Interviewer: The target is an NTF2 fold immunity protein domain-containing protein from Acinetobacter shaoyimingii.

Target sequence: MTYSLEQSHDTWMNAYYLGKIDILKKYEHPHLKVLFRDSGIIETQLDRYERIRHAIQNGVWKPKKYDIDIEEFEYNEQNTRCKISMKSANGRLILEELWTFEASWKILALNV

Starting nanobody, numbered sequentially: QVQLQESGGGLVQAGGSLRLSCAASGYTFPIEFVGWYRQAPGKEREFVAAIMPGDWPFYADSVKGRFTISRDNAKNTVYLQMNSLKPEDTAVYYCAAFKDSKKRWQYWGQGTQVTVSS

The predicted pose of the binder on its target:
């Protein structure tokens, strides 16, 4: 049975907070790119895993936990891609994710 | 070597529209990631819009609903359609592109001035 987008997203978020790279790999597309809007930094999947692994090895993995109050889902016509916009209670955009479905849901882009 | 050249800037009255273009050369395939940033005098450069993998656009909150980013792969050109312009949109606008080997935007244009008068 294939996980729903919501189940995949929840599992992925938990794996990120816990630094579980083996689980992250299951839910992240090999071509994942992360854009950090304010700094202009672009992180590839390999850069992302090196950063997480290094922080865990040094005992300093403390990813920011966001207070998400609103999640908005925007699917394409084929239901094979979905943009998830996560916002605070006052509607301020906190982050956006682009998920794609091939054999399972995998995140392809993350805008922070 | 990828080279980016912006055009389409200028002076416009508040409420007006402009269309910025960013032409890429020195590459036979479309740049995978493209984005627009802007910088007003005395302020830090800020994000405006980007096209991420899957050709899905992302926008800064301040421009969402007013600006539209798009690309024409046949022309190796990226566009920023700017509608309902406000004086606070006055800035030098830069396009940027990314190729996989780096941790940040690798290629930047020289910028194009947009001035919105009240």
């Amino acid at each position: 049975m294939t996980y729903s987008l919501e189940q995949s997203h929840d599992t992925w978020m938990n794996a990120y907070y816990l630094g579980k790279i083996d689980i992250l790999k299951k839910y992240e597309h090999p071509h994942l790119k992360v854009l950090f809007r304010d700094s202009g930094i672009i992180e590839t999947q390999l850069d992302r895993y090196e950063r997480i692994r290094h922080a865990i090895q040094n005992g300093v993995w403390k990813p920011k936990k966001y207070d998400i109050d609103i999640e908005e889902f925007e699917y394409n016509e084929q239901n094979t891609r979905c943009k998830i916009s996560m916002k605070s209670a006052n509607g301020r955009l906190i982050l956006e994710e682009l998920w794609t479905f091939e054999a399972s849901w995998k995140i392809l882009a993350l805008n922070v | 070597q990828v080279q980016l050249q912006e055009s389409g800037g200028g002076l416009v009255q508040a409420g007006g529209s402009l269309r910025l273009s960013c032409a890429a050369s020195g590459y036979t395939f479309p740049i995978e990631f493209v984005g627009w940033y802007r910088q007003a005098p005395g302020k830090e450069r800020e994000f405006v819009a980007a096209i991420m993998p899957g050709d899905w656009p992302f926008y800064a909150d301040s421009v969402k609903g007013r600006f539209t980013i798009s690309r024409d792969n046949a022309k190796n050109t990226v566009y920023l359609q700017m509608n309902s312009l406000k004086p606070e949109d006055t800035a030098v606008y830069y396009c940027a592109a990314f190729k996989d080997s780096k941790k940040r935007w690798q290629y930047w244009g020289q910028g194009t001035q947009v001035t919105v008068s009240s």

Designer: All structures and changes in binding here are predictions, not measurements.

Interviewer: What happens with the binder mutations Phe58 to Pro in CDR2 and Asp100 to Glu in CDR3?

Designer: The pair is predicted to be neutral, so the starting design remains the reference. Pro58 keeps the packing on target Asn111 and adds target Leu35, while Glu100 preserves the salt bridge to target Lys33. Gains and losses elsewhere may offset each other.

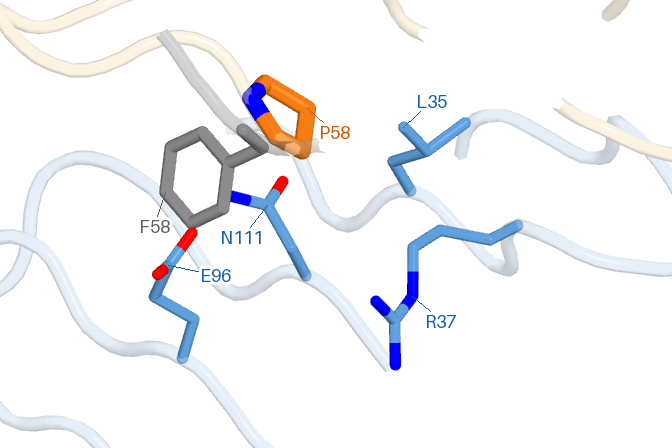
Phe58 to Pro near target Leu35 and Asn111, with the old side chain gray, the new one orange and target residues blue. Here and below, any dashes link polar atoms that lie close in one sampled model; a bond that most other predictions lack is treated as absent in the text.

Interviewer: And Trp56 to Arg, in CDR2?

Designer: That is predicted to impair binding. Trp56 lies against target Lys83 and Leu98, but the variant has no reliable placement. Trading a broad ring for a positive charge beside a lysine is plausibly unfavorable.

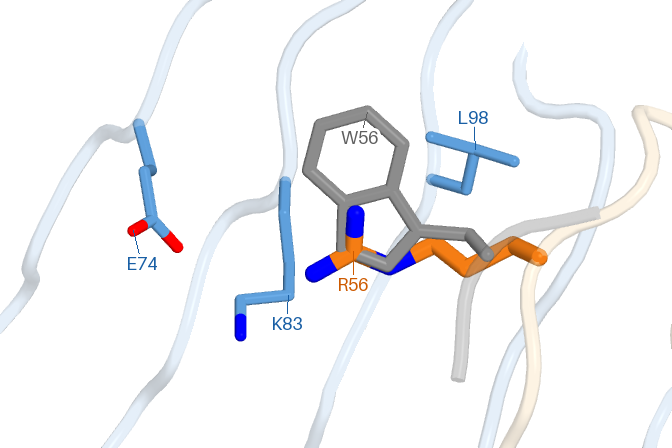
Trp56 to Arg, with target Glu74, Lys83 and Leu98.

Interviewer: What about Met52 to Ile in CDR2, with Asp100 to Asn and Arg104 to Leu in CDR3?

Designer: Together they are expected to reduce affinity. In the reference, Met52 contacts target Lys33, Leu35 and Ala109, Asp100 pairs with that lysine, and Arg104 touches target Ile41. The variant's position on the target is uncertain, and no single mutation can be blamed.

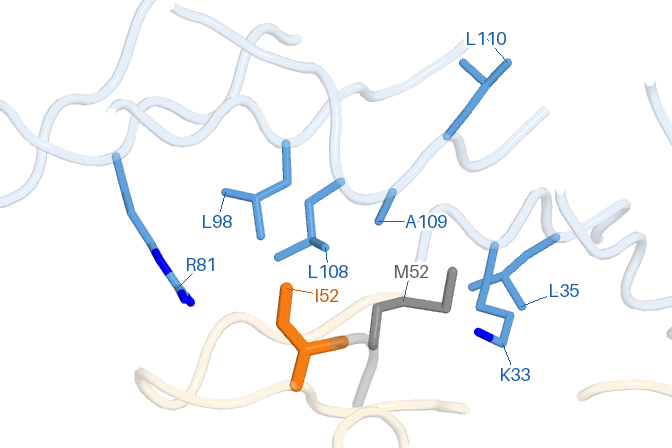
Met52 to Ile, with target Lys33, Leu35 and Ala109.

Interviewer: How does Phe58 to Asn fare?

Designer: It is predicted to improve binding and becomes the reference. Where phenylalanine only rested on target Asn111, asparagine hydrogen-bonds to it and packs on target Leu35. The binder also shifts, with framework Tyr37 and Phe47 reaching target Gly40, while Lys64 and Lys103 lose their holds on target Glu96 and Ile42, respectively. A small amide seems to suit this polar partner, though the shift may contribute too.

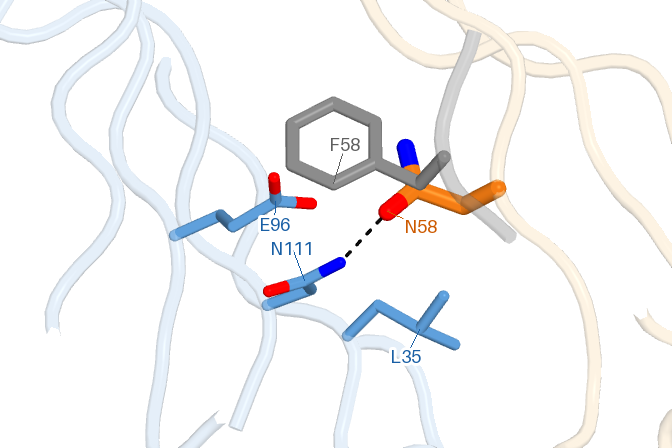
Phe58 to Asn, with target Leu35, Glu96 and Asn111.

Interviewer: Suppose Phe33 to Ile, in CDR1, comes with Arg104 to Ser?

Designer: This combination is expected to enhance affinity, and both are carried forward. Binder Ile33 contacts target Lys33 as well as Ile42, whereas the phenylalanine in the shifted reference reaches only Ile42. Ser104 gives up the arginine's salt bridge to target Asp47 and just grazes Ile42. Binder Asp100 and Trp105 gain hydrogen bonds to target His31 and the Gly40 backbone, respectively. The credit can't be divided between the mutations.

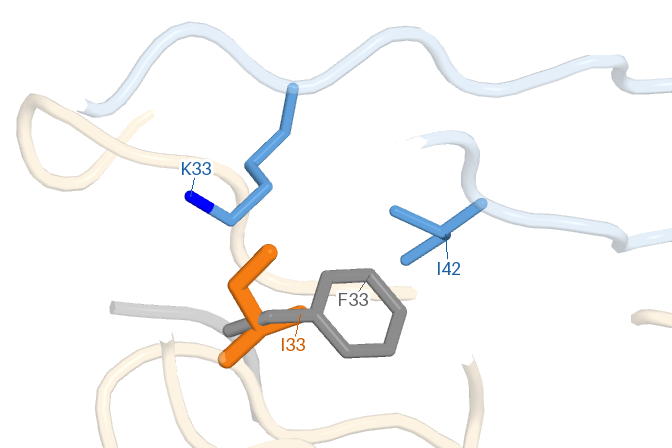
Binder Phe33 to Ile, with target Lys33 and Ile42.

Interviewer: What does Lys103 to Thr do in CDR3?

Designer: It is predicted to be neutral, and the reference stands. The lysine only brushes target Thr44 and the threonine makes no lasting contact, so there seems little to lose.

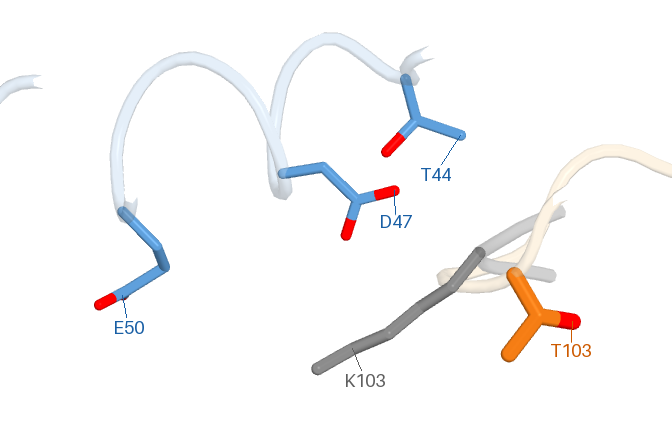
Lys103 to Thr, with target Thr44, Asp47 and Glu50.

Interviewer: And Asp100 to Pro?

Designer: Affinity is expected to stay about the same, so Asp100 is kept. Proline forfeits the hydrogen bond to target His31 and the salt bridge to target Lys33, and binder Glu32 loses its own bridge to that lysine. A new one between binder Lys103 and target Asp47 may compensate.

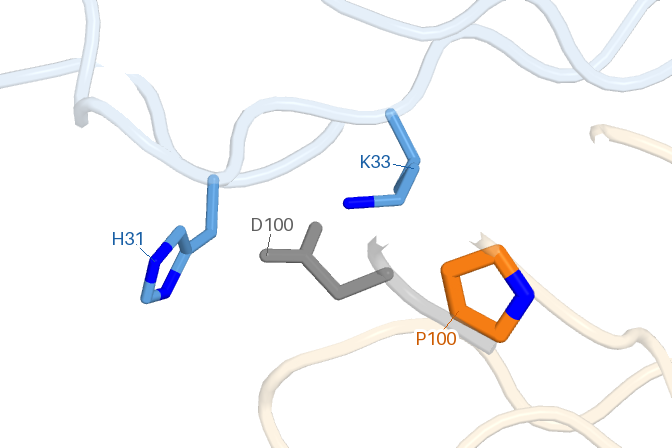
Asp100 to Pro, with target His31 and Lys33.

Interviewer: What about Asp100 to Ile?

Designer: That mutation is predicted to be deleterious. Isoleucine leans on target His31 but cannot make the aspartate's polar bonds. Binder Glu32 again loses its salt bridge, and Trp105 its hydrogen bond to the target backbone. Since proline is tolerated, the missing charge can't be the whole explanation. The difference may be that no new salt bridge appears here.

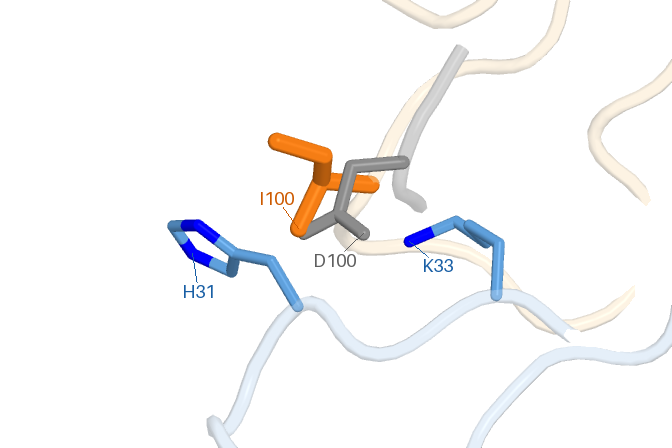
Asp100 to Ile, with target His31 and Lys33.

Interviewer: How does Asn58 to His compare with the reference?

Designer: It is expected to reduce affinity. Histidine keeps the packing on target Leu35 and Asn111 and the hydrogen bond to the latter, although binder Trp56 loses touch with Asn111. The contacts don't explain much, but the ring may be too bulky.

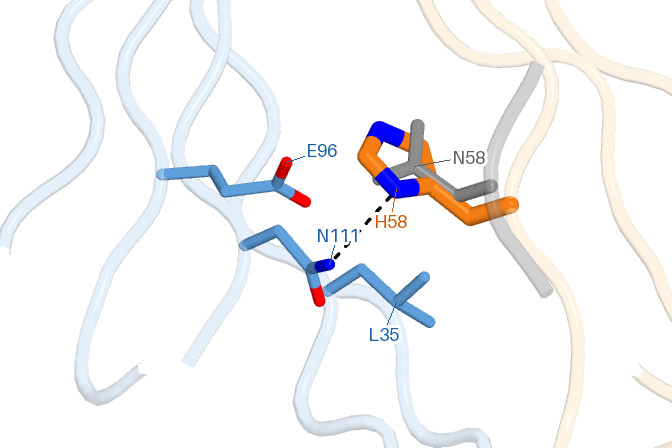
Asn58 to His, with target Leu35, Glu96 and Asn111.

Interviewer: And Met52 to Leu?

Designer: Leucine is predicted to be beneficial, giving a new reference. It stays on target Leu35 and Ala109 but no longer reaches target Lys33, and some contacts elsewhere lapse, including binder Asp100's hydrogen bond to target His31. Added contacts therefore don't account for it. Perhaps a compact, less flexible side chain fits this hydrophobic patch better.

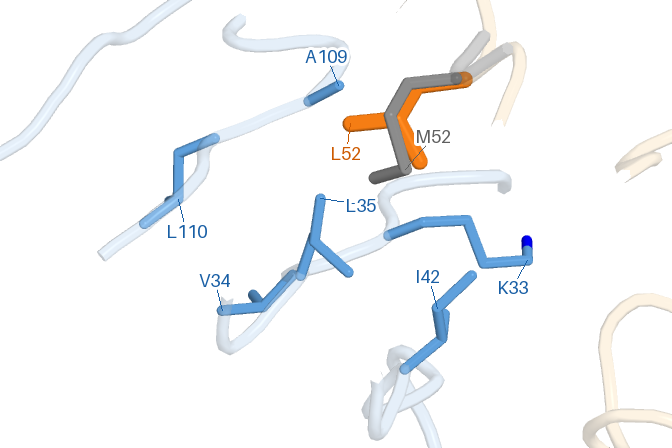
Met52 to Leu, with target Lys33, Leu35 and Ala109.

Interviewer: What comes of Asn58 to Tyr?

Designer: It is predicted to impair binding severely. Asparagine fits against target Leu35 and bonds to target Asn111, whereas tyrosine leaves no dependable model of the complex. Phenylalanine and histidine also do worse than asparagine, which suggests that aromatic rings fit poorly here.

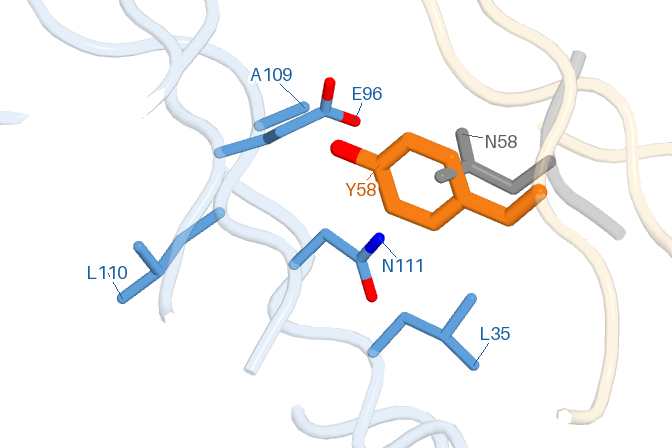
Asn58 to Tyr, with target Leu35, Glu96 and Asn111.

Interviewer: What if Asn58 to Tyr is paired with Gly54 to Glu, also in CDR2?

Designer: A large reduction in affinity is expected. The reference's Gly54 makes a backbone hydrogen bond to target Arg81, but this variant can't be placed with confidence. Tyrosine alone is already damaging, so we learn only that glutamate doesn't rescue it.

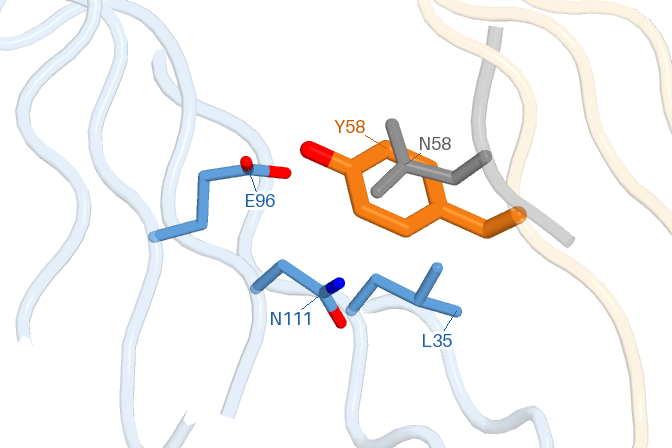
Asn58 to Tyr in the paired variant, with target Leu35, Glu96 and Asn111.

Interviewer: What about Glu32 to Gly in CDR1, along with Leu52 to His and Ser104 to Asp?

Designer: These are predicted to be strongly deleterious. In the reference, Glu32 bonds to target His31 and Lys33, Leu52 covers a hydrophobic patch, and Ser104 hydrogen-bonds to the backbone of target Ile42. No trustworthy arrangement emerges for the variant. Removing the carboxylate or putting a polar ring on that patch could each hurt, but neither is isolated.

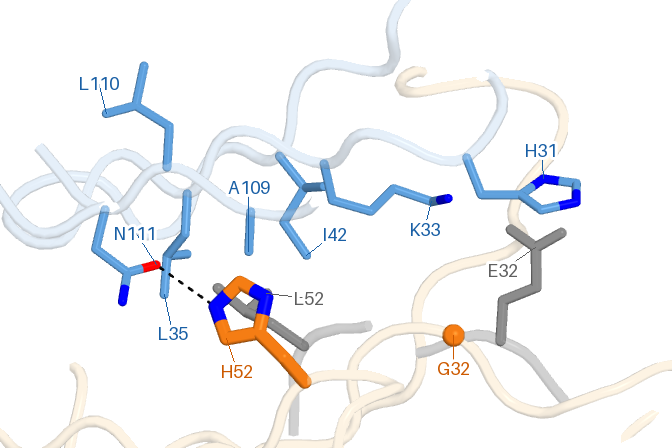
Leu52 to His and Glu32 to Gly, with target His31, Lys33, Leu35 and Ala109.

Interviewer: And Phe29 to Tyr in CDR1, with Phe98 to Gln and Ser101 to Asn in CDR3?

Designer: The set is predicted to improve binding, so it joins the reference. Neither residue at binder position 29 steadily contacts the target. Gln98 trades phenylalanine's packing on target Lys33 and Ile42 for glancing contact with Lys33 and Thr44. Asn101 skims target His31, Lys33 and Thr44 as serine did, plus Pro30 and Leu46. Binder Ile33 regains its packing on target Ile42, which may help, but the contacts give no clear cause.

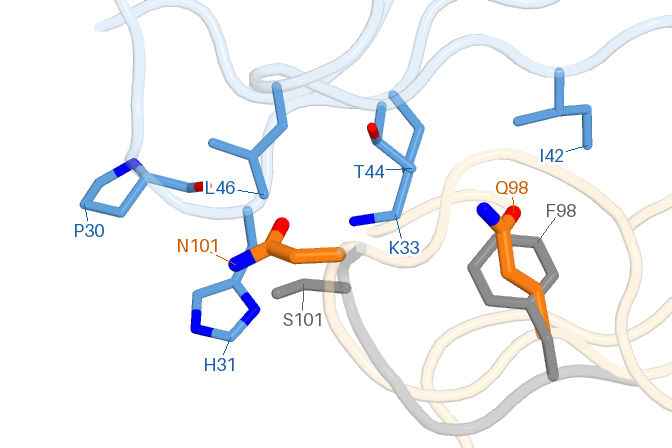
Ser101 to Asn and Phe98 to Gln, with target Pro30, His31, Lys33, Ile42, Thr44 and Leu46.

Interviewer: How about Leu52 to Phe?

Designer: Affinity is expected to be greatly reduced. Phenylalanine keeps target Leu35 and Ala109 and also reaches target Lys33 and Ile42. Touching more of the target need not mean fitting better, and the ring probably crowds a space that suits leucine.

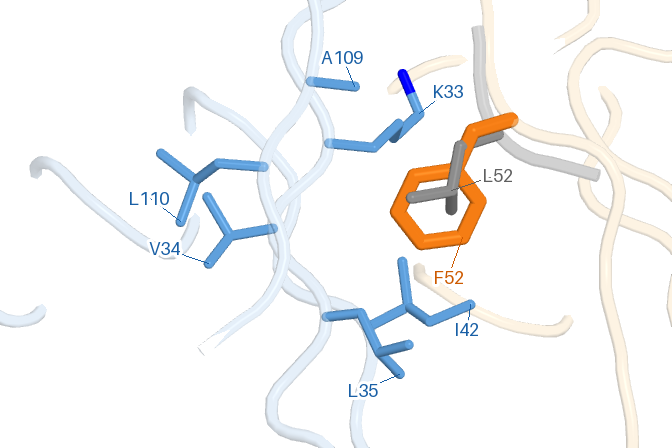
Leu52 to Phe, with target Lys33, Leu35, Ile42 and Ala109.

Interviewer: What happens with Glu32 to Asp, Trp56 to Ile and Lys103 to Ser?

Designer: That variant is predicted to impair binding substantially. The shorter Asp32 no longer holds target His31 or Lys33. Trp56 spreads over target Lys83, Glu96, Glu97, Leu98, Ala109 and Leu110, of which isoleucine keeps only Leu98, and binder Gly54 loses its bond to target Arg81. Ser103 gains a hydrogen bond to target Asp47. The losses at 32 and 56 are likely causes, though their shares are unknown.

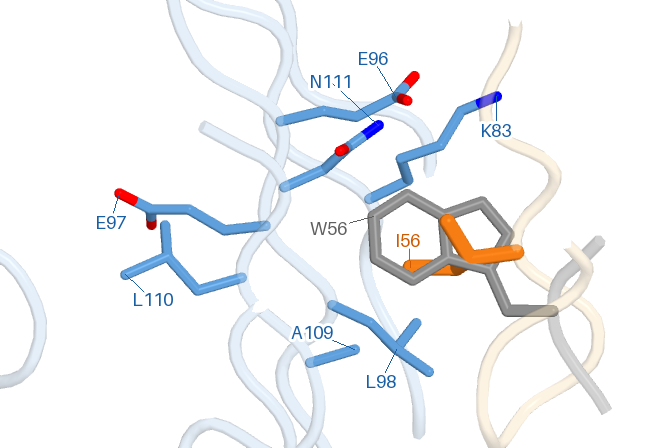
Trp56 to Ile, with target Lys83, Glu96, Leu98 and Ala109.

Interviewer: Which design comes out best overall?

Designer: The one carrying Tyr29, Ile33, Leu52, Asn58, Gln98, Asn101 and Ser104. It is expected to bind far better than the start, and its interface is modelled with confidence.

Its sequence is: QVQLQESGGGLVQAGGSLRLSCAASGYTYPIEIVGWYRQAPGKEREFVAAILPGDWPNYADSVKGRFTISRDNAKNTVYLQMNSLKPEDTAVYYCAAQKDNKKSWQYWGQGTQVTVSS

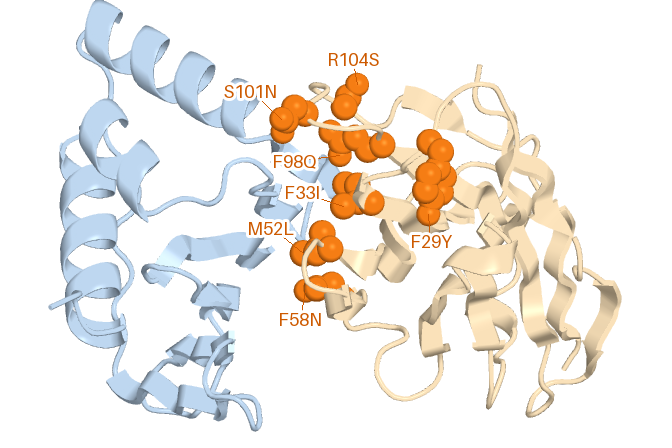
The final complex, with the target pale blue, the binder pale orange and side chains that differ from the start as orange spheres.

Interviewer: So what does this target want from a binder?

Designer: The predictions favor a close CDR2 fit against the target's strands. That means leucine at binder position 52 on target Leu35 and Ala109, broad tryptophan at 56 around target Leu98, and a small amide at 58 bonding to target Asn111. Binder Pro53 rests on target Lys33 and Leu108, while Gly54's backbone meets target Arg81.

Alongside, binder Glu32 appears to have the length and charge for target His31 and Lys33, although it is never changed alone. Binder Ile33 and Trp105 give hydrophobic cover to target Ile42, and framework Tyr37 and Phe47 sit on target Gly40. Position 103 seems to matter less.

The predictions disfavor aromatic rings at binder positions 52 and 58, arginine at 56 and isoleucine at 100, even where the new side chain keeps or adds contacts.